Biochemist: The target is an ESX-1 secretion-associated protein from Nocardia, or possibly one domain of it: MSLPTQQEIFTNALRHLDLARAALAESRDWLASDWAGVETGLSLPREVGEQRTRVRTAISAAKNEVDDARHALHEALRHYAPPEHGRVLEDPRAEIADDRGTR

The starting binder is an antibody Fv: VH: QVQLQQSGAELMKPGASVKISCKATGYIFTLYTMEWVKQRPGHGLEWIGEIDPRSGITNYNEKFKGKATFTADTSSNTAYMQLSSLTSEDSAVYYCAREPAVSIDDGDYWGQGTSVTVSS VL: DIKMTQSPSSMYASLGERVTITCKASQDIFKNVSWFQQKPGKSPKTLIYRADWLLDGVPSRFSGSGSGQDYSLTISSLEYEDMGIYYCLQDFEFPETFGSGTKLEIK

Folding the sequences together gives this model.
């Protein structure tokens, strides 16, 4: 059993930050989605609409912080990885990819 | 290198439907939304909507609800937009575009465009 | 819907000149703005993400700035290849909305 290289550590961390970004984006997409009340002309109550906006703002801020971290890791990786493989990231959870393949 | 390759130009009759494909290479397809944009001369760029390939969630500009339908096939890394009940107003160039982001991916985030012409 | 008011609609500028294009959002968009360049007969090209993040491969003479409702794209020293139409896009709220475009022409 050997310890990972620094390149491996940064690559795996970046991969998980990519997944975190995708999850935040999906949450934003759900909050923006039409809901059943739209079909009947209903509007969100003012208080609910204000909280929805607060949540969307918070998600946007979190996504930006994740992007800052992704950029920093990407810059650190340029020290180690060749440019032609700048996004060649293996899924650190290969079982997740296999689950997708078996479904 | 990120590349989005769209299907070719379409000459259509009013009332028909057309399906435009957008094949993605050079990045992990399921990590980014795919956006669809319409461009007519004199009308600039219009956002049609987007699809999240991982979840299948779609968000449409209200102007295009009932007109455009998005799908994505994660086994082929291809997004699709179907336009229904075509009229002359639908004659345009249609682009797919991967959402912009701080990226480790180089390349072209916009497809080359698909011209749709609806003749009366 | 969030309106993106882009100005100017067109402009002439000389080689080497500093050019600034602005977009004003109808509400705070928390830097959720991108900038695009489109040359005649070509697809758009993404220049700037999140107000001020220059994408890889974009010349360093391009920069973005702004916060709140007010955002700008600057070309520090105009080059001939910079002619085209520039667009901003907000992606804070759906529907995403583009500015109306700025046609940049060189004298």
């Amino acid at each position: 059993m050997s310890l990972p290289t620094q390149q491996e550590i940064f690559t795996n961390a970046l991969r998980h930050l990519d997944l975190a970004r995708a999850a935040l984006a999906e949450s934003r997409d759900w909050l923006a989605s039409d809901w059943a009340g739209v079909e009947t002309g209903l509007s969100l109550p003012r208080e609910v609409g204000e909280q929805r906006t607060r949540v969307r703002t918070a998600i946007s801020a979190a996504k930006n912080e994740v992007d800052d971290a992704r950029h920093a890791l990407h810059e650190a990786l340029r020290h180690y990885a060749p440019p032609e493989h700048g996004r060649v990231l293996e899924d650190p959870r290969a079982e997740i990819a296999d689950d997708r393949g078996t479904r | 290198q990120v590349q989005l390759q769209q299907s070719g130009a379409e000459l259509m009759k009013p009332g028909a439907s057309v399906k435009i494909s957008c094949k993605a290479t050079g990045y992990i397809f399921t990590l980014y939304t795919m956006e669809w944009v319409k461009q007519r001369p004199g009308h600039g760029l219009e956002w049609i909507g987007e699809i999240d390939p991982r979840s299948g969630i779609t968000n449409y500009n209200e102007k295009f609800k009932g007109k455009a339908t998005f799908t994505a096939d994660t086994s082929s890394n291809t997004a699709y937009m179907q336009l229904s009940s075509l009229t002359s107003e639908d004659s345009a160039v249609y682009y797919c575009a991967r959402e912009p982001a701080v990226s480790i991916d180089d390349g072209d985030y916009w497809g080359q465009g698909t011209s749709v012409t609806v003749s009366s | 819907d969030i309106k993106m008011t882009q100005s100017p609609s067109s402009m002439y500028a000389s080689l080497g000149e500093r050019v600034t294009i602005t977009c004003k959002a109808s509400q705070d968009i928390f830097k959720n703005v991108s900038w695009f360049q489109q040359k005649p007969g070509k697809s758009p090209k993404t220049l700037i993400y999140r107000a001020d993040w220059l994408l890889d491969g974009v010349p360093s003479r391009f920069s973005g700035s702004g916060s709140g409702q007010d955002y700008s794209l600057t070309i520090s020293s105009l080059e001939y290849e910079d002619m085209g139409i520039y667009y901003c896009l907000q992606d804070f709220e759906f529907p995403e909305t583009f500015g109306s475009g700025t046609k940049l022409e060189i004298k």

Where do they meet?

Structural biologist: On a largely helical surface of mixed charge. Residues called heavy or light are the antibody's, all others are the target's, and numbering is sequential along each chain. Heavy CDR-H2 faces Glu26, Asp29 and Trp30, CDR-H3 reaches Arg21, Arg70 and His74, and light CDR-L2 meets Asn64, Asp68 and His71. These structures and all the binding changes are computed predictions, not experimental observations.

Biochemist: Call the best design so far the template. How does trial 1 fare, with heavy G26N and Y32V plus light F30I and R50Y?

Structural biologist: Predicted binding is reduced, so the template stays. Originally, heavy Tyr32 hydrogen-bonds to Arg70, light Phe30 rests against Thr57, and light Arg50 engages Asn64 and forms a salt bridge with Asp68. Heavy Gly26 has no regular partner. Removing the arginine's charge may hurt, but the variant cannot be placed reliably, and no mutation is isolated.

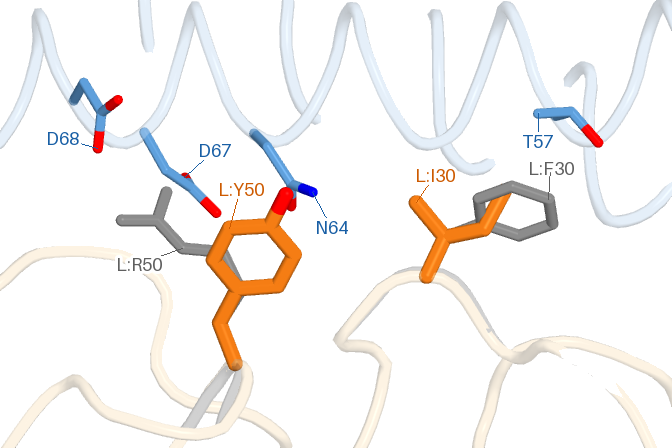
Light R50Y and F30I overlaid on the earlier pose, with old side chains gray, new ones orange, and target Thr57, Asn64, Asp67 and Asp68 blue. In every panel, a dashed line is a polar contact in that particular model; the text follows the consensus of the predictions, so the two can differ.

Biochemist: Trial 2 combines heavy I28E, T33Y, S55N and D105Y. What happens?

Structural biologist: It scores below the template. Beforehand, heavy Ser55 lies against Glu26, heavy Thr33 grazes Asp29, and the other two positions lack steady contacts. Larger side chains might crowd that helix, but the new pose is too uncertain to tell.

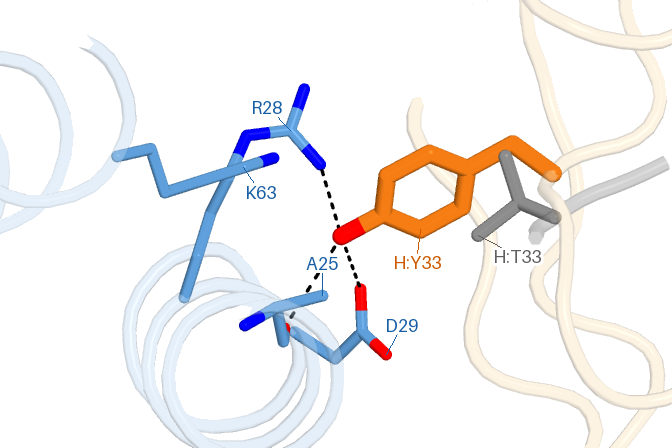
Heavy T33Y with target Ala25, Arg28, Asp29 and Lys63.

Biochemist: And trial 3, heavy E99Y with light F92T?

Structural biologist: Predicted binding is greatly reduced. In the template, heavy Glu99 pairs with Arg21 and Lys63, while the backbone of light Phe92 hydrogen-bonds to Arg56. A bulky, neutral tyrosine may suit that basic spot poorly, although without a dependable pose either mutation could be responsible.

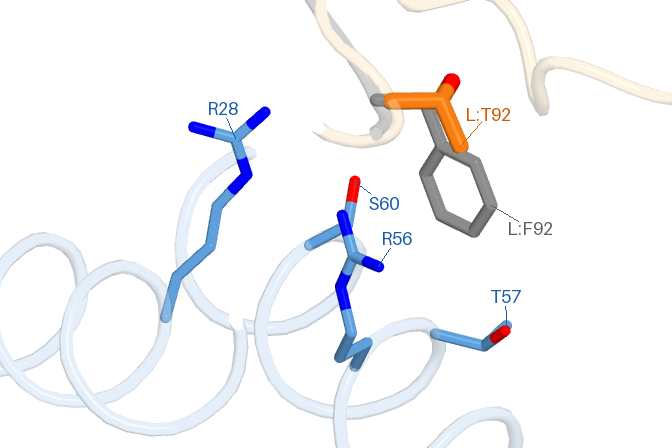
Light F92T overlaid on the earlier pose, with target Arg28, Arg56, Thr57 and Ser60.

Biochemist: What about heavy I28R, T33E and I57P with light W53Y in trial 4?

Structural biologist: Predicted binding is improved, and this becomes the template. Light Tyr53 keeps the tryptophan's contact with His71 and adds a hydrogen bond to Asp68. Heavy Pro57 covers Asp29 and Trp30 as isoleucine did. Heavy Arg28 now reaches Glu95 but sits near positive Arg15, and heavy Glu33 brings negative charge near Asp29. The pose shifts, separating heavy Glu99 from Lys63 and light Phe30 from Thr57. The tyrosine's bond plausibly helps, but the gain belongs to the set.

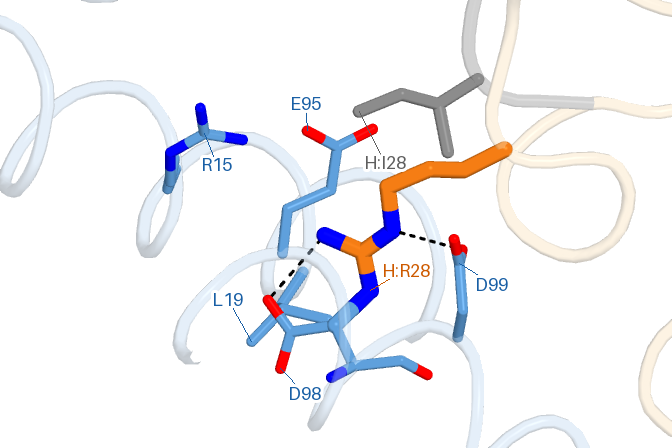
Heavy I28R with target Arg15, Leu19 and Glu95.

Biochemist: Trial 5 pairs the reversion heavy R28I with light F30N. How does it compare?

Structural biologist: It scores above the template, and both mutations carry forward. Heavy Ile28 gives up Glu95 but removes the like charge beside Arg15. Light position 30 only brushes Asn64 with either side chain. As the binder resettles, heavy Leu31 gains a backbone hydrogen bond to Arg21, and heavy Tyr32 leans on the same arginine. Either mutation could lie behind that.

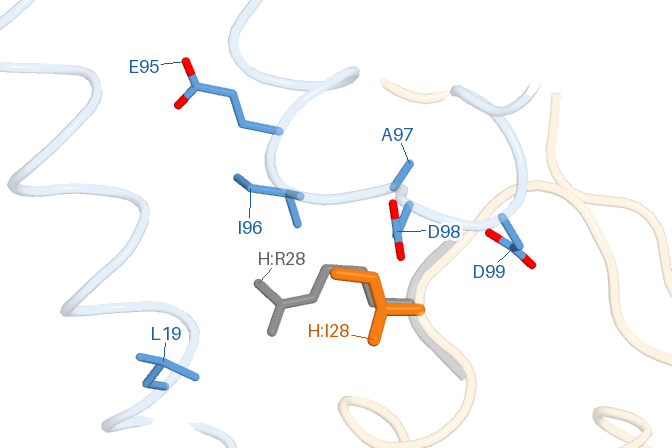
Heavy R28I with target Leu19, Glu95 and Asp99.

Biochemist: What do heavy D52G and V102F do in trial 6?

Structural biologist: They improve predicted binding, giving a new template. Heavy Asp52 sat close to two other acids, Glu26 and Asp29, so glycine probably relieves repulsion despite making hardly any contact itself. Nearby, heavy Arg54 settles against Glu26. In CDR-H3, heavy Phe102 retains valine's backbone bond to Arg70 and its contact with His74, but loses His71.

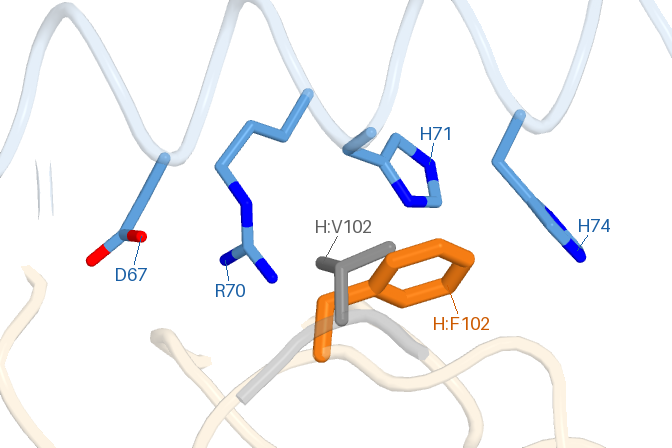
Heavy V102F with target Asp67, Arg70, His71 and His74.

Biochemist: Trial 7 is heavy I28R alone. What does it show?

Structural biologist: Predicted binding is essentially unchanged, so isoleucine stays. It only skims Arg100, and the arginine finds no lasting partner. That suggests light F30N mattered in trial 5, though the background differs and its contacts offer no explanation.

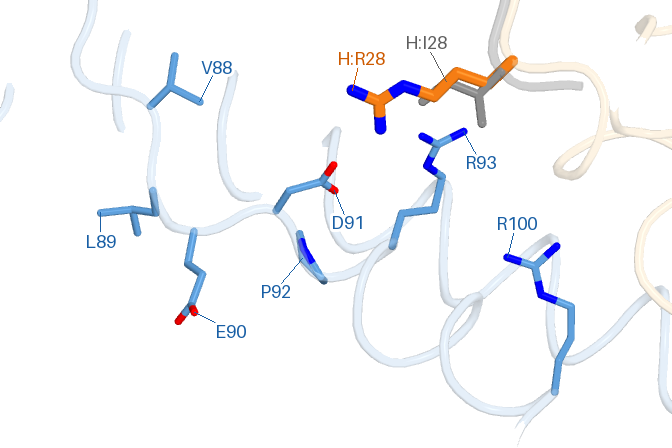
Heavy I28R with target Asp91, Arg93 and Arg100.

Biochemist: And reverting heavy F102V in trial 8?

Structural biologist: It scores level with the template, which keeps phenylalanine. Both residues bond to Arg70 through the backbone and touch His74; valine's extra packing against Arg70 and His71 brings no net gain. This points to heavy D52G as the useful mutation in trial 6.

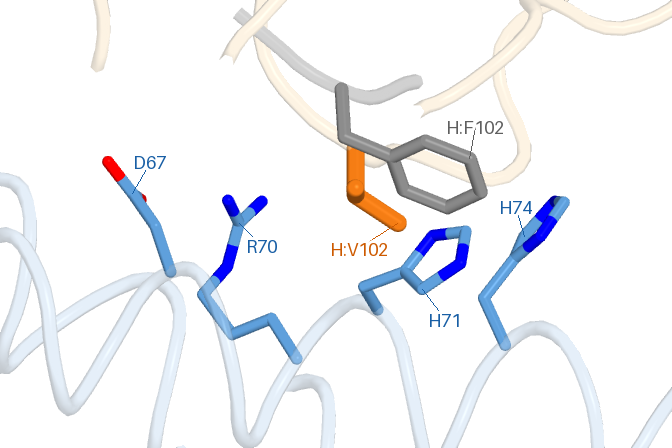
Heavy F102V with target Asp67, Arg70, His71 and His74.

Biochemist: Trial 9 makes heavy L31P and light D56A. What is the result?

Structural biologist: Predicted binding is reduced. Heavy Leu31 nestled against Leu19 and Ala22, whereas proline scarcely reaches Ala22. In CDR-L2, light Asp56 had a hydrogen bond to His74 and a salt bridge with Arg78, neither of which alanine's side chain can make. The pose also moves. Those lost bonds, or proline's constraint on CDR-H1, could explain the drop.

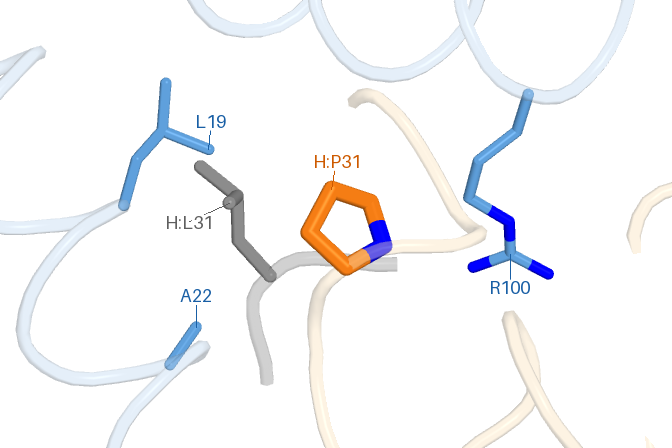
Heavy L31P, with the old binder overlaid on the new pose, and target Leu19, Ala22 and Arg100.

Biochemist: How about trial 10, heavy D105S with light N32D?

Structural biologist: Predicted binding is about the same, and neither is kept. Although the pose shifts, heavy position 105 has no steady contact either way, and light Asp32 hydrogen-bonds to Asn64 just as the similarly shaped asparagine did.

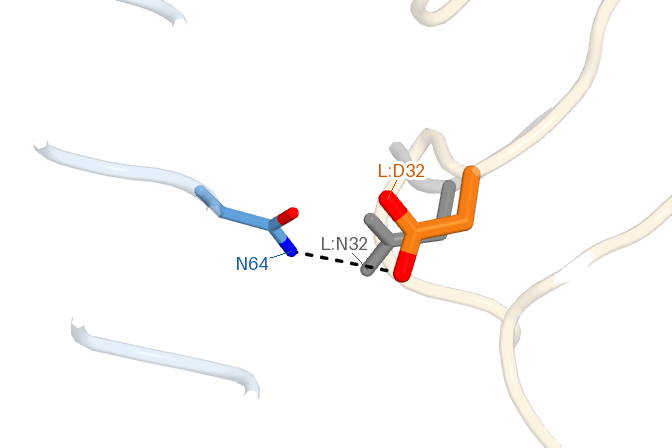
Light N32D with target Asn64.

Biochemist: Trial 11 is heavy G52F. How does that fare?

Structural biologist: It scores above the template and replaces it. Where glycine only grazed Asp29, the ring lies across Ala22, Ala25 and Glu26. Small alanines leave room on a helix face, and phenylalanine probably fills it without restoring aspartate's repulsion. In the adjusted pose, heavy Ile28 and heavy Leu31 reach Arg93 and heavy Tyr32 bonds to Asp18. Heavy Glu33 moves clear of Asp29, while heavy Glu99 loses its bridge to Arg21.

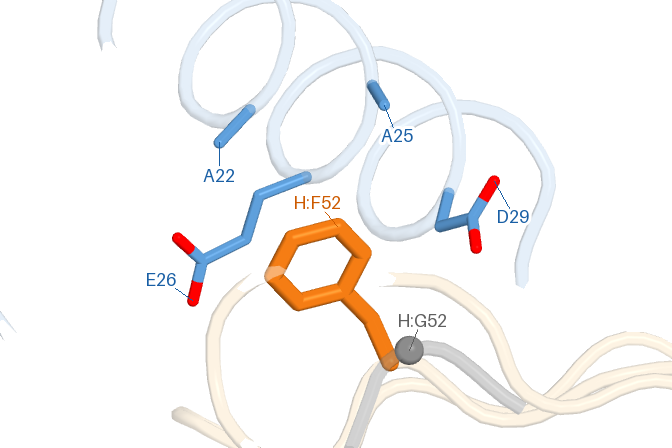
Heavy G52F with target Ala22, Ala25, Glu26 and Asp29.

Biochemist: What comes of heavy S55A with light N30R, Y53I and F94L in trial 12?

Structural biologist: It scores far below the template. Heavy Ala55 loses serine's hydrogen bonds to Glu26 and Trp30. Light Ile53 keeps His71 but gives up Asp68, and light Leu94 hardly reaches Arg28 and Ala32, where the ring had rested. Light Arg30 gains a backbone bond to Asn64, and the pose shifts. Losing two bonding hydroxyls and aromatic packing probably adds up, but their shares cannot be separated.

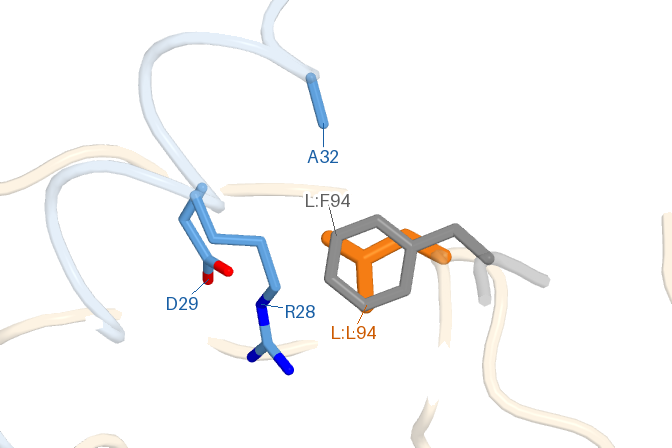
Light F94L with target Arg28, Asp29 and Ala32.

Biochemist: Trial 13 brings heavy P57I, P100F, F102P and I104P. What happens?

Structural biologist: Predicted binding is reduced. Heavy Ile57 keeps Asp29 and Trp30 and adds Ser33, while heavy position 100 remains without a partner. Heavy Pro102 trades His74 packing for a backbone bond to Arg70, and heavy Pro104 touches His74 instead of Leu14. Heavy Glu33 also loses a salt bridge with Arg21. Relocating prolines may reshape CDR-H3 unfavorably, though no single cause is established.

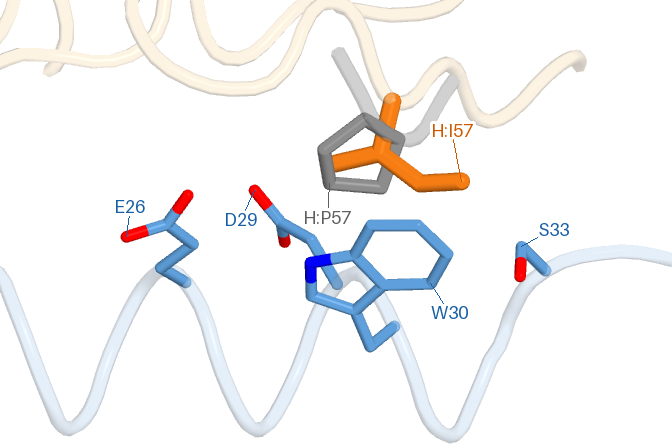
Heavy P57I with target Glu26, Asp29, Trp30 and Ser33.

Biochemist: And heavy L31D in trial 14?

Structural biologist: That leaves predicted binding roughly unchanged, and leucine stays. Aspartate loses Arg93 but preserves the Ala22 contact and the backbone bond to Arg21. A hydrophobic side chain seems optional here, so trial 9 more likely reflects proline itself or the loss of light Asp56.

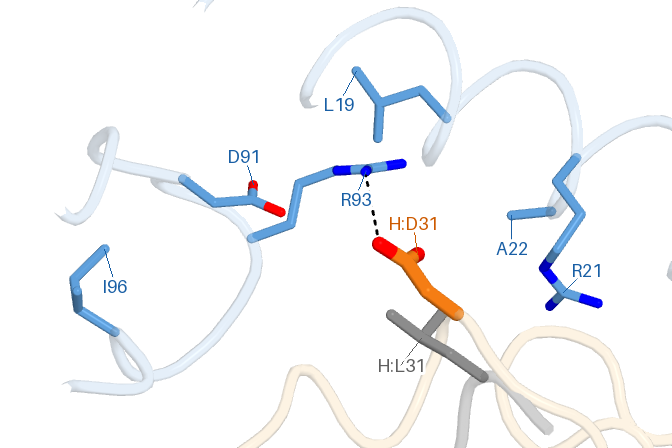
Heavy L31D with target Arg21, Ala22 and Arg93.

Biochemist: What do heavy T30L and Y32T do in trial 15?

Structural biologist: The pair scores about even with the template and is not kept. Heavy Thr32 loses tyrosine's hydrogen bonds to Asp18 and Arg93, along with its packing. Heavy Leu30 settles on Ile96, where threonine merely brushed Ala97. The effects may cancel, or the tyrosine may matter less than its contacts suggest.

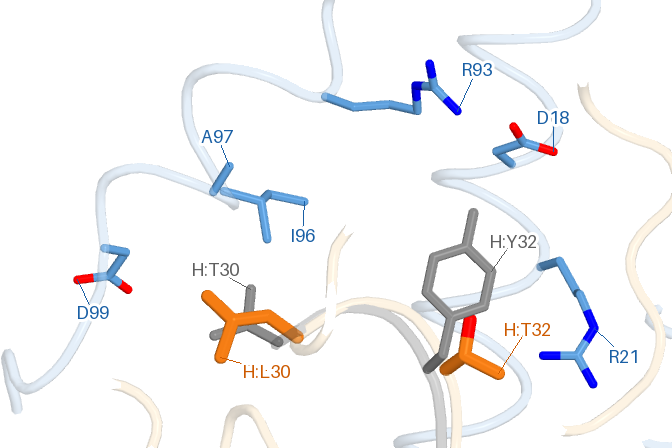
Heavy Y32T and T30L with target Asp18, Arg21, Arg93 and Ile96.

Biochemist: Trial 16 combines heavy E50H and T58W. How does it compare?

Structural biologist: Predicted binding is reduced. Heavy Glu50 sat near Asp29 but also formed a salt bridge with Arg28; histidine exchanges that bridge for a hydrogen bond and packing with Asp29. Heavy position 58 only skims Ser33 either way. The pose shifts, costing CDR-H1 packing on Arg93 and Asp18. The bridge may outweigh the repulsion, although tryptophan's bulk could also be responsible.

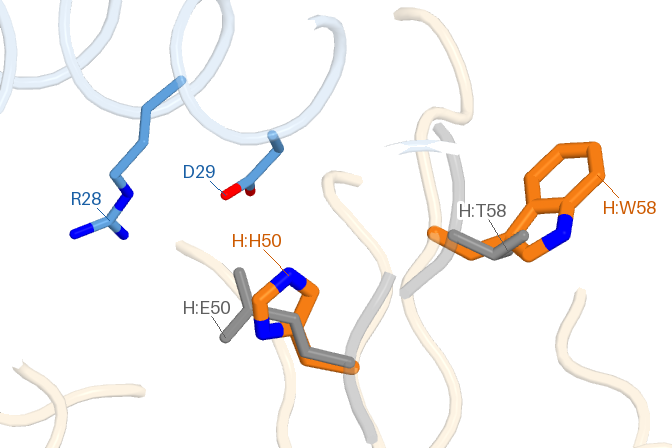
Heavy E50H and T58W with target Arg28 and Asp29.

Biochemist: Which design is best overall?

Structural biologist: The template from trial 11, with a confidently modelled interface and predicted binding greatly improved over the start. It carries heavy T33E, D52F, I57P and V102F, plus light F30N and W53Y: VH: QVQLQQSGAELMKPGASVKISCKATGYIFTLYEMEWVKQRPGHGLEWIGEIFPRSGPTNYNEKFKGKATFTADTSSNTAYMQLSSLTSEDSAVYYCAREPAFSIDDGDYWGQGTSVTVSS VL: DIKMTQSPSSMYASLGERVTITCKASQDINKNVSWFQQKPGKSPKTLIYRADYLLDGVPSRFSGSGSGQDYSLTISSLEYEDMGIYYCLQDFEFPETFGSGTKLEIK

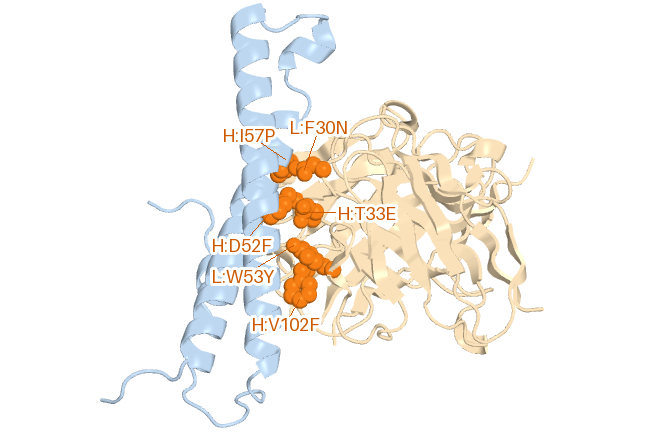
The final complex, with the target pale blue, the binder pale orange, and side chains that differ from the start as orange spheres.

Biochemist: So what does this target want from a binder?

Structural biologist: The predictions most clearly favor an uncharged aromatic ring at heavy 52, covering Ala22, Ala25 and Glu26. Other preferences rest on contacts and grouped mutations. They favor acids with basic partners: heavy Glu33 with Arg21 and Arg28, heavy Glu50 with Arg28, and light Asp56 with Arg78. Conversely, heavy Arg54 and light Arg50 answer Glu26 and Asp68. Hydroxyls at heavy Ser55 and light Tyr53 bond to those same target acids, and light Phe94 supplies a ring against Arg28 and Ala32.

There is more freedom at heavy 28, 31 and 102 and light 32, each of which tolerates an alternative. The predictions argue against an acid at heavy 52 and, less certainly, against tyrosine at heavy 99, new prolines in CDR-H1 or CDR-H3, and stripping away the bonding hydroxyls. Before removing an acid near the target's Glu26 and Asp29, check whether it also pairs with a target arginine.